# Fitting an antibody to the DesR response regulatory domain

How can one binder cover exposed aromatic and aliphatic side chains while also satisfying the backbone groups of a strand and the charged loops nearby? That is the problem posed by this site on the response regulatory domain of DesR, a transcriptional regulator from Bacillus subtilis.

Target sequence: SIFIAEDQQMLLGALGSLLNLEDDMEVVGKGTTGQDAVDFVKKRQPDVCIMDIEMPGKTGLEAAEELKDTGCKIIILTTFARPGYFQRAIKAGVKGYLLKDSPSEELANAIRSVM

Starting antibody Fv: VH: EVQLVQSGAEVKKPGESLKISCKGSGYDFSDTAIGWVRQMPGKGLEWMGMIAPFPFPLRYSPSFQGQVTISADKSITTAYLQWSSLKASDTAMYYCARFYLTIDEPPDMPWGQGTLVTVSS VL: DIVMTQTPLSSPVTLGQPASISCRSSQSLDEDDLIPHLSWLQQRPGQPPRLLIYKVSNRASGVPDRFSGSGAGTDFTLKISRVEAEDVGVYYCMQHNLRQVTFGGGTKVEIK

This is the structural model for those sequences.
Amino acid sequence: SIFIAEDQQMLLGALGSLLNLEDDMEVVGKGTTGQDAVDFVKKRQPDVCIMDIEMPGKTGLEAAEELKDTGCKIIILTTFARPGYFQRAIKAGVKGYLLKDSPSEELANAIRSVM
Amino acid sequence: EVQLVQSGAEVKKPGESLKISCKGSGYDFSDTAIGWVRQMPGKGLEWMGMIAPFPFPLRYSPSFQGQVTISADKSITTAYLQWSSLKASDTAMYYCARFYLTIDEPPDMPWGQGTLVTVSS
Amino acid sequence: DIVMTQTPLSSPVTLGQPASISCRSSQSLDEDDLIPHLSWLQQRPGQPPRLLIYKVSNRASGVPDRFSGSGAGTDFTLKISRVEAEDVGVYYCMQHNLRQVTFGGGTKVEIK
């Protein structure tokens, strides 16, 4: 099961649809802020949480730091190629860090890799 | 002491396939990438792409996307560069190199010794 | 994509005299208050490239202190305070991030 947090509604919808096409995946929730991700993960405990970094309010990096010990596998999906963000994600225990201009197949493969 | 050791020189004909290797030792894979760099005779350095074992996208330079395949075997820390059908224009020296992806800076970002690939009719 | 432009293309230099190589990026390499991954490589004739400078100004292990790097934003410089015979070769600036690695076109340093 998968939760997706992305503040761009069109991308959020497209990612959800693409992942639901995979036989081994089910998107069980969607959000637009880091707080949405924190709330959903703590309440529903999805297997994987996919988050953008820059979202209104709580960022994906801040959410990842709060969710470090929950057992949820966190994948960052972002436009930012910054080593500083990458290092912060690693320290937060994130299991994947993908750039948004990557082929969509890489997201599905990353989800399978972290499971 | 971190080292990258590449496979030996190759002499090939156009249309043949080829897979060359880069074996790393002495480092943790988790925050680094192995990149491949082409140097055509008498020319500068061109980044081809990079791969890391952390679930991190395999990246290709736009000039090389679809032209080569980059892969790795995490159990022996070896990266590969592969052509399905070589062209004479692929004649070049090919290097692998280690790139740190975080803000920490180890002084040991090594380059491999190079693999000369010659493709001629 | 980030383009790295190096000048000069060739730097013939009298033994013992200084050399200075410029590298300019097409967009700022700054990342808040973090030092970017801007590196300088040396490639001696017939050899693979070798790291000289990392993160703008840090000398790699075994690199003599006559090599120094500086810069910020889009403008970066490698200086050799006194060129020695062993410094002959081609020097490249290089930037890398999570998306790509890009090189300058190279500067050939030679003894005149």

All structures and outcomes here are computed by a predictive model, not measured, and real binding may differ.

Binder residues carry H: for the heavy chain or L: for the light chain, and target residues have no prefix. Numbering is sequential along each chain and follows no antibody scheme. Each design is compared with the parent, the best design so far.

## Design 1: H:D31M and H:P55D

Problem: H:Asp31 in CDR-H1 grazes Ile90. H:Pro55 in CDR-H2 rests against Lys95 and Val114 and shares a backbone hydrogen bond with Tyr97. Do H:D31M and H:P55D leave binding intact?

Solution: Yes, predicted binding is essentially untouched, and the parent stays. The complex is too uncertain to show what either new side chain does.

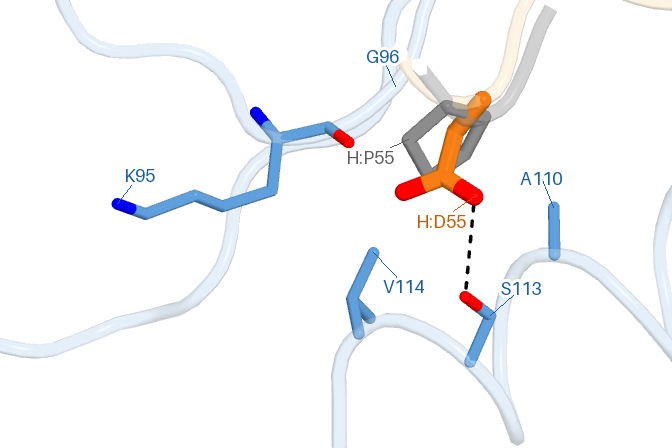
H:P55D, with the old side chain in gray, the new one in orange, and target residues including Lys95 and Val114 in blue. Only one of the repeated predictions is pictured each time, with dashes for its possible hydrogen bonds; a bond that most other predictions lack is treated as absent in the text.

## Design 2: H:P55G and H:D104N

Problem: H:Pro55 lies against Lys95 and Val114, while H:Asp104 in CDR-H3 hydrogen-bonds to Gln87 through its backbone. Assess whether H:P55G with H:D104N damages binding.

Solution: It does; predicted binding suffers, and no reliable pose emerges. Glycine may loosen a loop that proline holds rigid, but the two swaps cannot be judged separately.

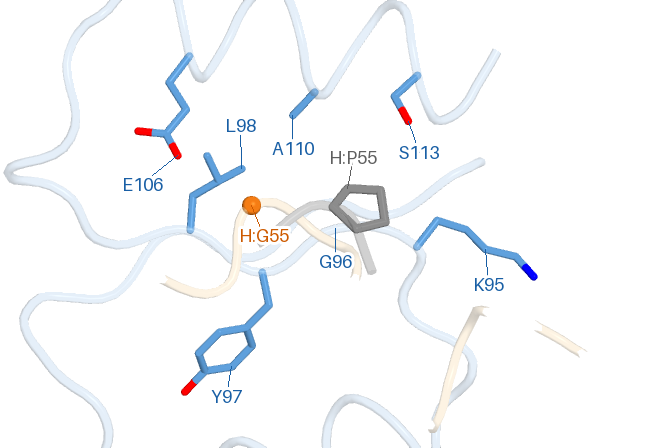
H:P55G near Lys95, Gly96 and Tyr97.

## Design 3: L:L98V

Problem: L:Leu98 in CDR-L3 contacts Ala81, Phe86 and Tyr97, and its backbone pairs with that of Ala81. Up, down, or flat: binding after L:L98V?

Solution: Down, by prediction, with the binder's placement unclear. Valine is shorter and branches closer to the backbone, so it probably fills this hydrophobic patch less well.

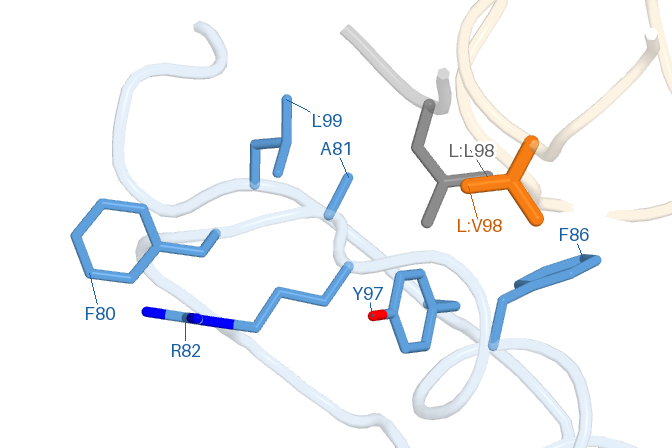
L:L98V with Ala81, Phe86 and Tyr97.

## Design 4: H:P55V and H:T102G

Problem: H:Pro55 contacts Lys95, Val114 and the Tyr97 backbone, and H:Thr102 in CDR-H3 leans on Phe86 and Gln87. What is your verdict on H:P55V with H:T102G: a help, a hindrance, or neither?

Solution: A predicted help, and this design becomes the parent. H:Val55 lies against Phe86, while H:Gly102 only brushes the target. H:Phe54 and H:Phe56 gain backbone hydrogen bonds with Tyr97, and H:Pro57 leaves the target's Leu98. CDR-H2 may now pair better with the target strand, though either swap could be responsible.

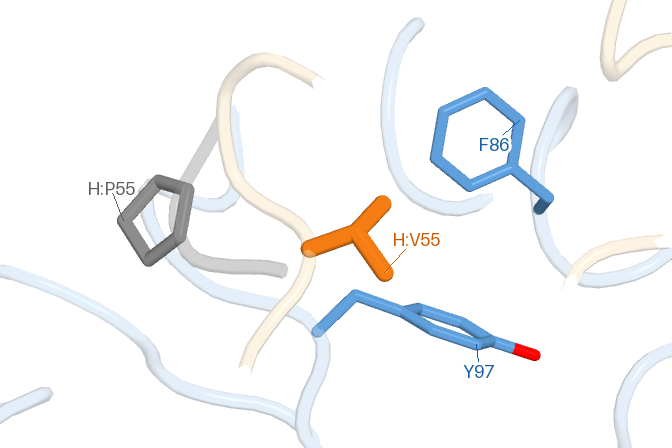
H:P55V beside Phe86 and Tyr97, with the old binder overlaid on the new pose.

## Design 5: L:L34S

Problem: L:Leu34 in CDR-L1 just reaches Gly84. True or false: relative to the parent, L:L34S would favor binding.

Solution: False; predicted binding is about the same, and the swap is not kept. L:Ser34 skims Pro83. H:Asp104 gains a salt bridge with Lys91 and L:Asp33 a hydrogen bond to the Gly84 backbone, while L:Asp32 loses its salt bridge with Arg82. These polar changes may cancel.

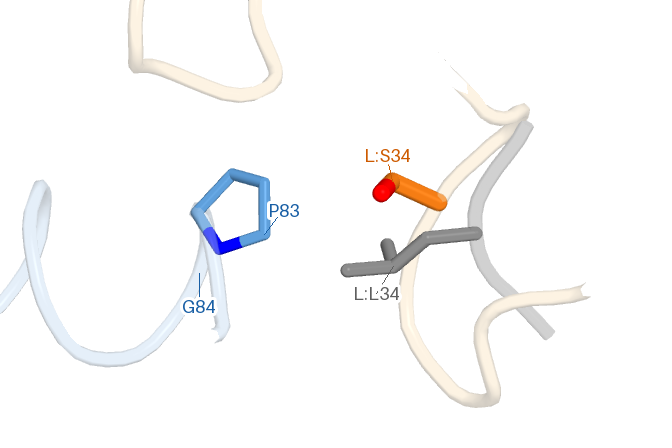
L:L34S next to Pro83 and Gly84.

## Design 6: H:F56N and L:L98F

Problem: H:Phe56 covers Gly96, Ala110 and Ser113, with backbone hydrogen bonds to Tyr97 and Leu99. L:Leu98 sits among Ala81, Phe86 and Tyr97. Do H:F56N and L:L98F tend to improve or spoil binding?

Solution: They are predicted to spoil it badly, leaving no dependable pose. Asparagine gives up a broad nonpolar surface, and phenylalanine may crowd the leucine's site. Either could account for the loss.

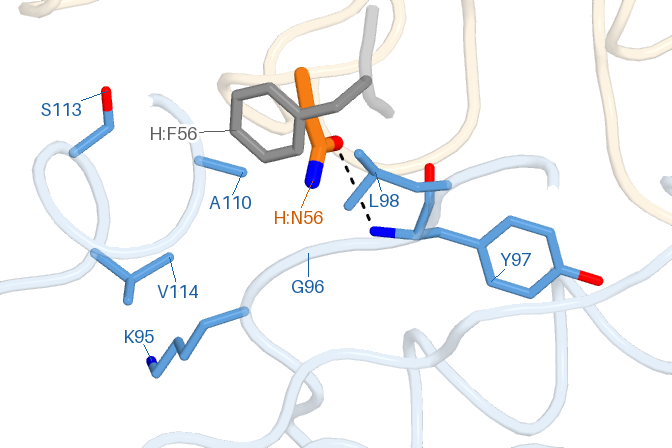
H:F56N amid Gly96, Tyr97, Ala110 and Ser113.

## Design 7: H:P57R and H:D104N

Problem: H:Pro57 in CDR-H2 touches Ser102 and Glu106, and H:Asp104 hydrogen-bonds to Gln87. Do H:P57R and H:D104N leave binding intact?

Solution: No, they severely impair predicted binding. Arginine near Glu106 might suggest a salt bridge, but the modelled complex is too doubtful to show one or to explain the drop.

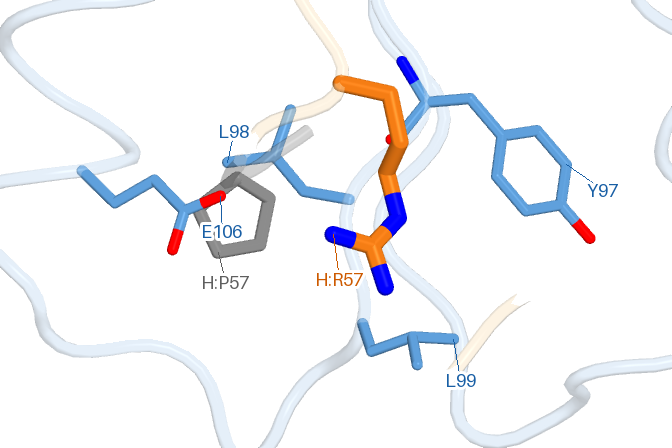
H:P57R near Tyr97, Leu98 and Glu106, with the old binder superposed.

## Design 8: L:L98W

Problem: L:Leu98 nestles against Ala81, Phe86 and Tyr97. Assess whether L:L98W damages binding.

Solution: It does; predicted binding suffers greatly, and the new contacts cannot be trusted. Tryptophan is probably too bulky. Since the smaller valine also loses ground, this site seems to select for shape as well as hydrophobicity.

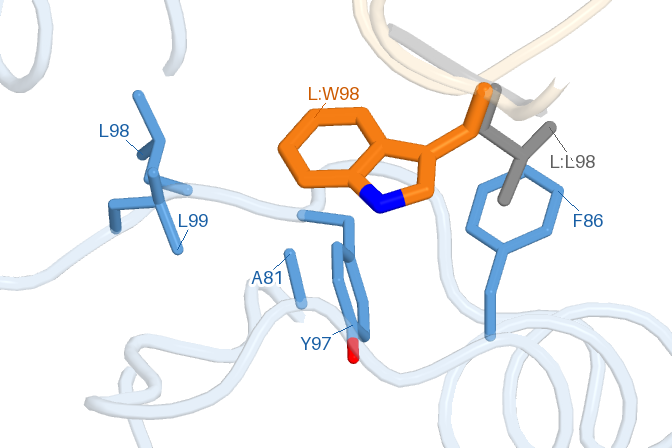
L:L98W with Ala81, Phe86 and Tyr97, the old binder overlaid.

## Design 9: H:F54G

Problem: H:Phe54 in CDR-H2 rests on Ile90 and Lys95 and pairs with the Tyr97 backbone. Up, down, or flat: binding after H:F54G?

Solution: Slightly down in the prediction. H:Gly54 hardly reaches Lys95, and H:Phe56 loses its backbone bonds with Tyr97 and Leu99. H:Val55 picks up Ile90 and Gly96, which may cushion the loss of the ring.

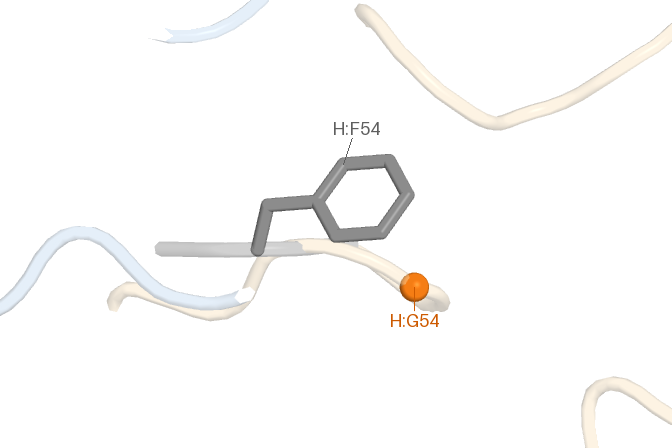
H:F54G with the old binder overlaid and no target residue near enough to draw.

## Design 10: H:I103M and H:D104L

Problem: In CDR-H3, H:Ile103 presses on Pro83 and Gln87, and both its backbone and H:Asp104 hydrogen-bond to Gln87. Is H:I103M with H:D104L a help, a hindrance, or neither?

Solution: A predicted hindrance, with no settled pose. Leucine's side chain cannot hydrogen-bond and methionine is more flexible than isoleucine, so either may disturb the fit around Gln87.

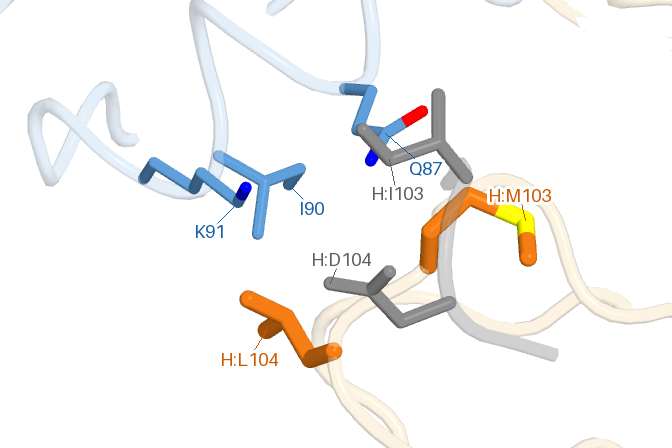
H:I103M and H:D104L near Gln87, Ile90 and Lys91, with the old binder superposed.

## Design 11: H:V55A

Problem: H:Val55 sits against Phe86. True or false: relative to the parent, H:V55A would favor binding.

Solution: False; it is expected to disfavor binding. Alanine's contacts are uncertain, but this single swap suggests that valine's extra nonpolar bulk or its branching matters in this parent.

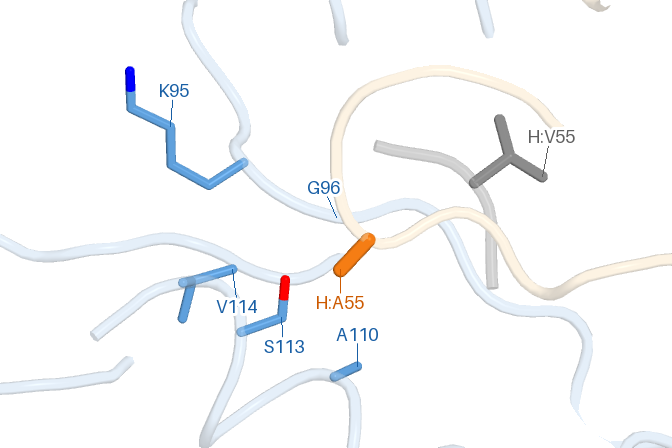
H:V55A near Lys95, Gly96 and Val114, with the old binder overlaid.

## Design 12: H:P57F

Problem: H:Pro57 lies against the polar Ser102 and Glu106. Does H:P57F tend to improve or spoil binding?

Solution: It improves predicted binding greatly, and this design becomes the parent. H:Phe57 meets different partners, Phe86 and Tyr97. H:Val55 gains Ile90, Val94 and Lys95, while H:Phe54 gives up Ile90, Lys95 and its bond with Tyr97. The likely benefit is a rearranged loop that sets a ring against two target rings and buries the valine more fully.

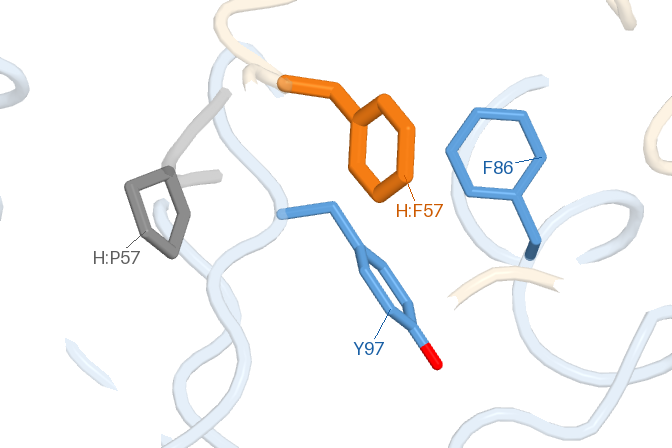
H:P57F beside Phe86 and Tyr97, with the old binder superposed.

## Design 13: H:F57V and H:Y100T

Problem: H:Phe57 contacts Phe86 and Tyr97, and H:Tyr100 in CDR-H3 grazes Gln87. Do H:F57V and H:Y100T leave binding intact?

Solution: No, they impair predicted binding. H:Val57 still reaches both rings, but H:Thr100 has no consistent contact. H:Val55 loses Lys95 and H:Phe56 loses Asn109, although CDR-H3 gains other contacts with Gln87. Valine probably covers the rings less fully, and the missing tyrosine may also count.

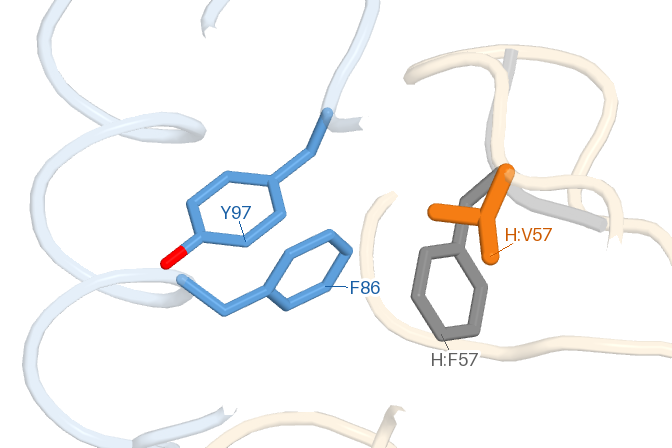
H:F57V with Phe86 and Tyr97.

## Design 14: H:D31T and H:L101F

Problem: H:Asp31 now hydrogen-bonds to Gln87, and H:Leu101 in CDR-H3 leans on Phe86. Assess whether H:D31T with H:L101F damages binding.

Solution: It doesn't; predicted binding is stable, and the parent is retained. H:Thr31 settles against Phe86 and Gln87, whereas H:Phe101 only skims Pro83 and Phe86. H:Asp104 gains a hydrogen bond to Gln87, and L:Asp32 loses its salt bridge with Arg82. Gains and losses plausibly balance.

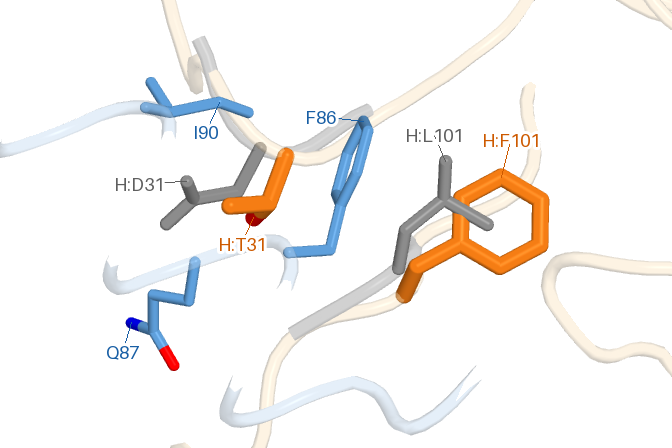
H:D31T and H:L101F around Phe86, Gln87 and Ile90.

## Design 15: H:S30T and L:N97S

Problem: H:Ser30 in CDR-H1 lightly touches Phe86 and Ile90, while L:Asn97 in CDR-L3 has no lasting target contact. Up, down, or flat: binding after H:S30T and L:N97S?

Solution: Slightly up by prediction, and both swaps pass into the parent. H:Thr30 only brushes Ile90, and L:Ser97 still lacks a steady partner. The contacts do not explain this small gain.

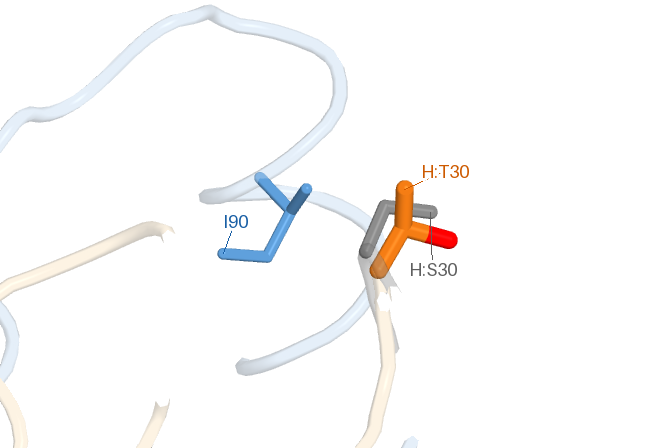
H:S30T next to Ile90.

## Design 16: H:F56P and H:G102T

Problem: H:Phe56 pairs its backbone with Lys95 and Tyr97 and contacts the target's Leu98, Asn109, Ala110 and Ser113. H:Gly102 grazes Pro83 and Gln87. What is your verdict on H:F56P with H:G102T: a help, a hindrance, or neither?

Solution: A large predicted hindrance, with the pose unresolved. Proline lacks both an aromatic ring and a backbone NH, so it could disrupt packing and strand pairing together. The threonine's share is unknown.

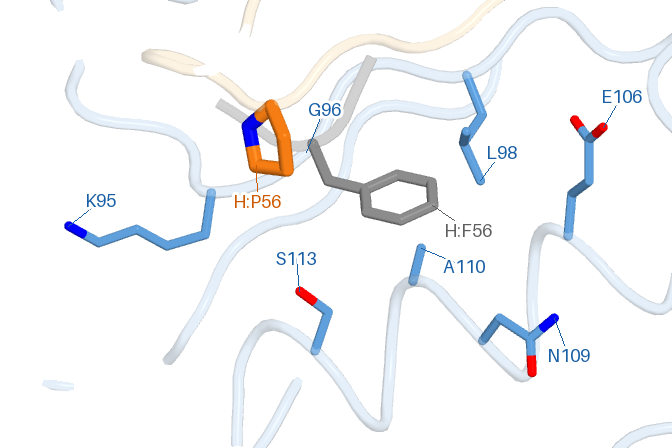
H:F56P among Lys95, Leu98, Asn109, Ala110 and Ser113.

## Design 17: H:F57P and H:G102T

Problem: H:Phe57 rests on Phe86 and Tyr97, and H:Gly102 skims Pro83 and Gln87. True or false: relative to the parent, H:F57P with H:G102T would favor binding.

Solution: False; restoring these starting residues strongly disfavors predicted binding. The pose shifts, with H:Pro57 against Glu106 and H:Thr102 against Phe86 and Gln87. H:Phe54 regains Lys95 and the Tyr97 backbone, while H:Val55 loses Ile90, Val94 and Lys95. This largely reverses the rearrangement in design 12, which points to the proline without clearing the threonine.

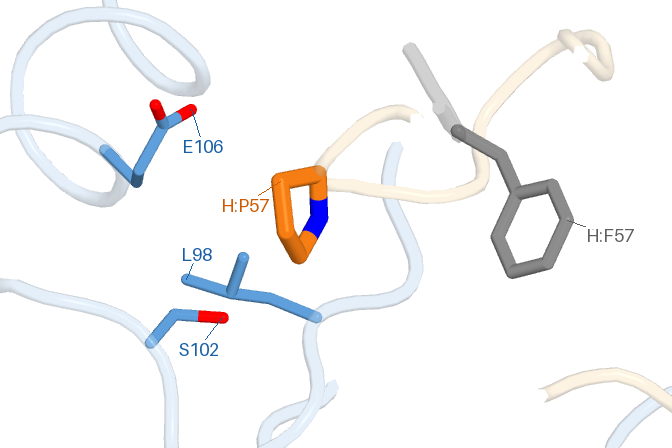
H:F57P near Leu98, Ser102 and Glu106, with the old binder overlaid.

## Design 18: H:F57V and L:L98I

Problem: H:Phe57 touches Phe86 and Tyr97, and L:Leu98 now contacts Ala81, Arg82 and Phe86. Do H:F57V and L:L98I tend to improve or spoil binding?

Solution: They tend to spoil it, according to the prediction. H:Val57 keeps both aromatic partners and L:Ile98 meets Ala81, Phe86 and Tyr97, but H:Val55 loses Ile90, Val94 and Lys95. Both designs containing H:F57V fall behind, suggesting that the larger ring helps seat the loop, though neither tests that swap alone.

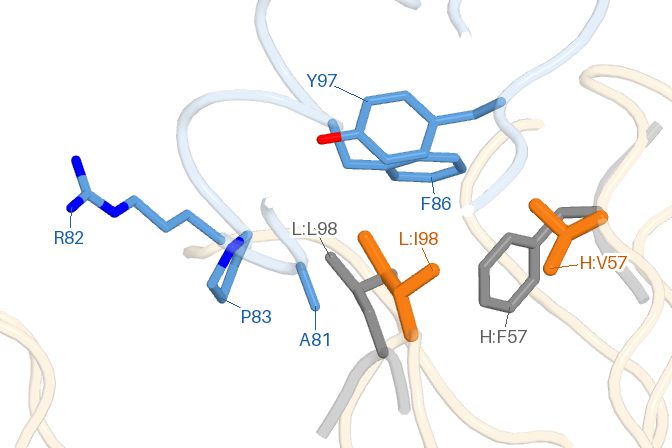
L:L98I and H:F57V with Ala81, Arg82, Phe86 and Tyr97.

## What this target wants from a binder

The best overall is design 15, which carries H:S30T, H:P55V, H:P57F, H:T102G and L:N97S. Its predicted binding is far better than that of the start, and its interface is modelled with moderate confidence.

Final sequence: VH: EVQLVQSGAEVKKPGESLKISCKGSGYDFTDTAIGWVRQMPGKGLEWMGMIAPFVFFLRYSPSFQGQVTISADKSITTAYLQWSSLKASDTAMYYCARFYLGIDEPPDMPWGQGTLVTVSS VL: DIVMTQTPLSSPVTLGQPASISCRSSQSLDEDDLIPHLSWLQQRPGQPPRLLIYKVSNRASGVPDRFSGSGAGTDFTLKISRVEAEDVGVYYCMQHSLRQVTFGGGTKVEIK

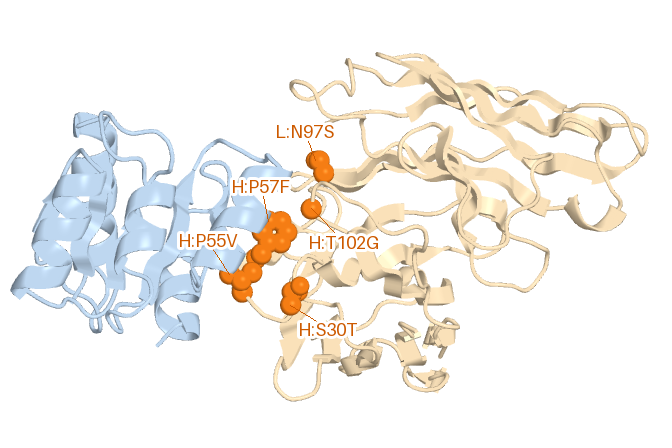
The whole final complex, with the target pale blue, the binder pale orange, and side chains that differ from the start as orange spheres.

The predictions favor a hydrophobic CDR-H2 paired with the target strand. An aromatic ring at H:57, against Phe86 and Tyr97, brings the clearest gain. Valine suits H:55, between Phe86, Ile90 and Val94. H:Phe56 supplies backbone hydrogen bonds to Lys95 and Tyr97 and packs against the helix around Ala110. From the light chain, leucine at L:98 is the best tested fit beside Ala81 and Phe86.

Polar partners surround this core. H:Asp31, H:Tyr100, H:Asp104 and the H:Ile103 backbone hydrogen-bond to Gln87. H:Arg59 and L:Arg99 form salt bridges with Asp101, and L:Asp32 forms one with Arg82, although no swap tests these three binder residues.

The predictions argue against proline at H:57, alanine at H:55, and valine or tryptophan at L:98. With less certainty, because the swaps come in pairs, they also discourage removing the ring at H:56, shrinking H:57 to valine, or replacing H:Asp104. The peripheral positions H:30, H:31 and L:34 appear more tolerant of change.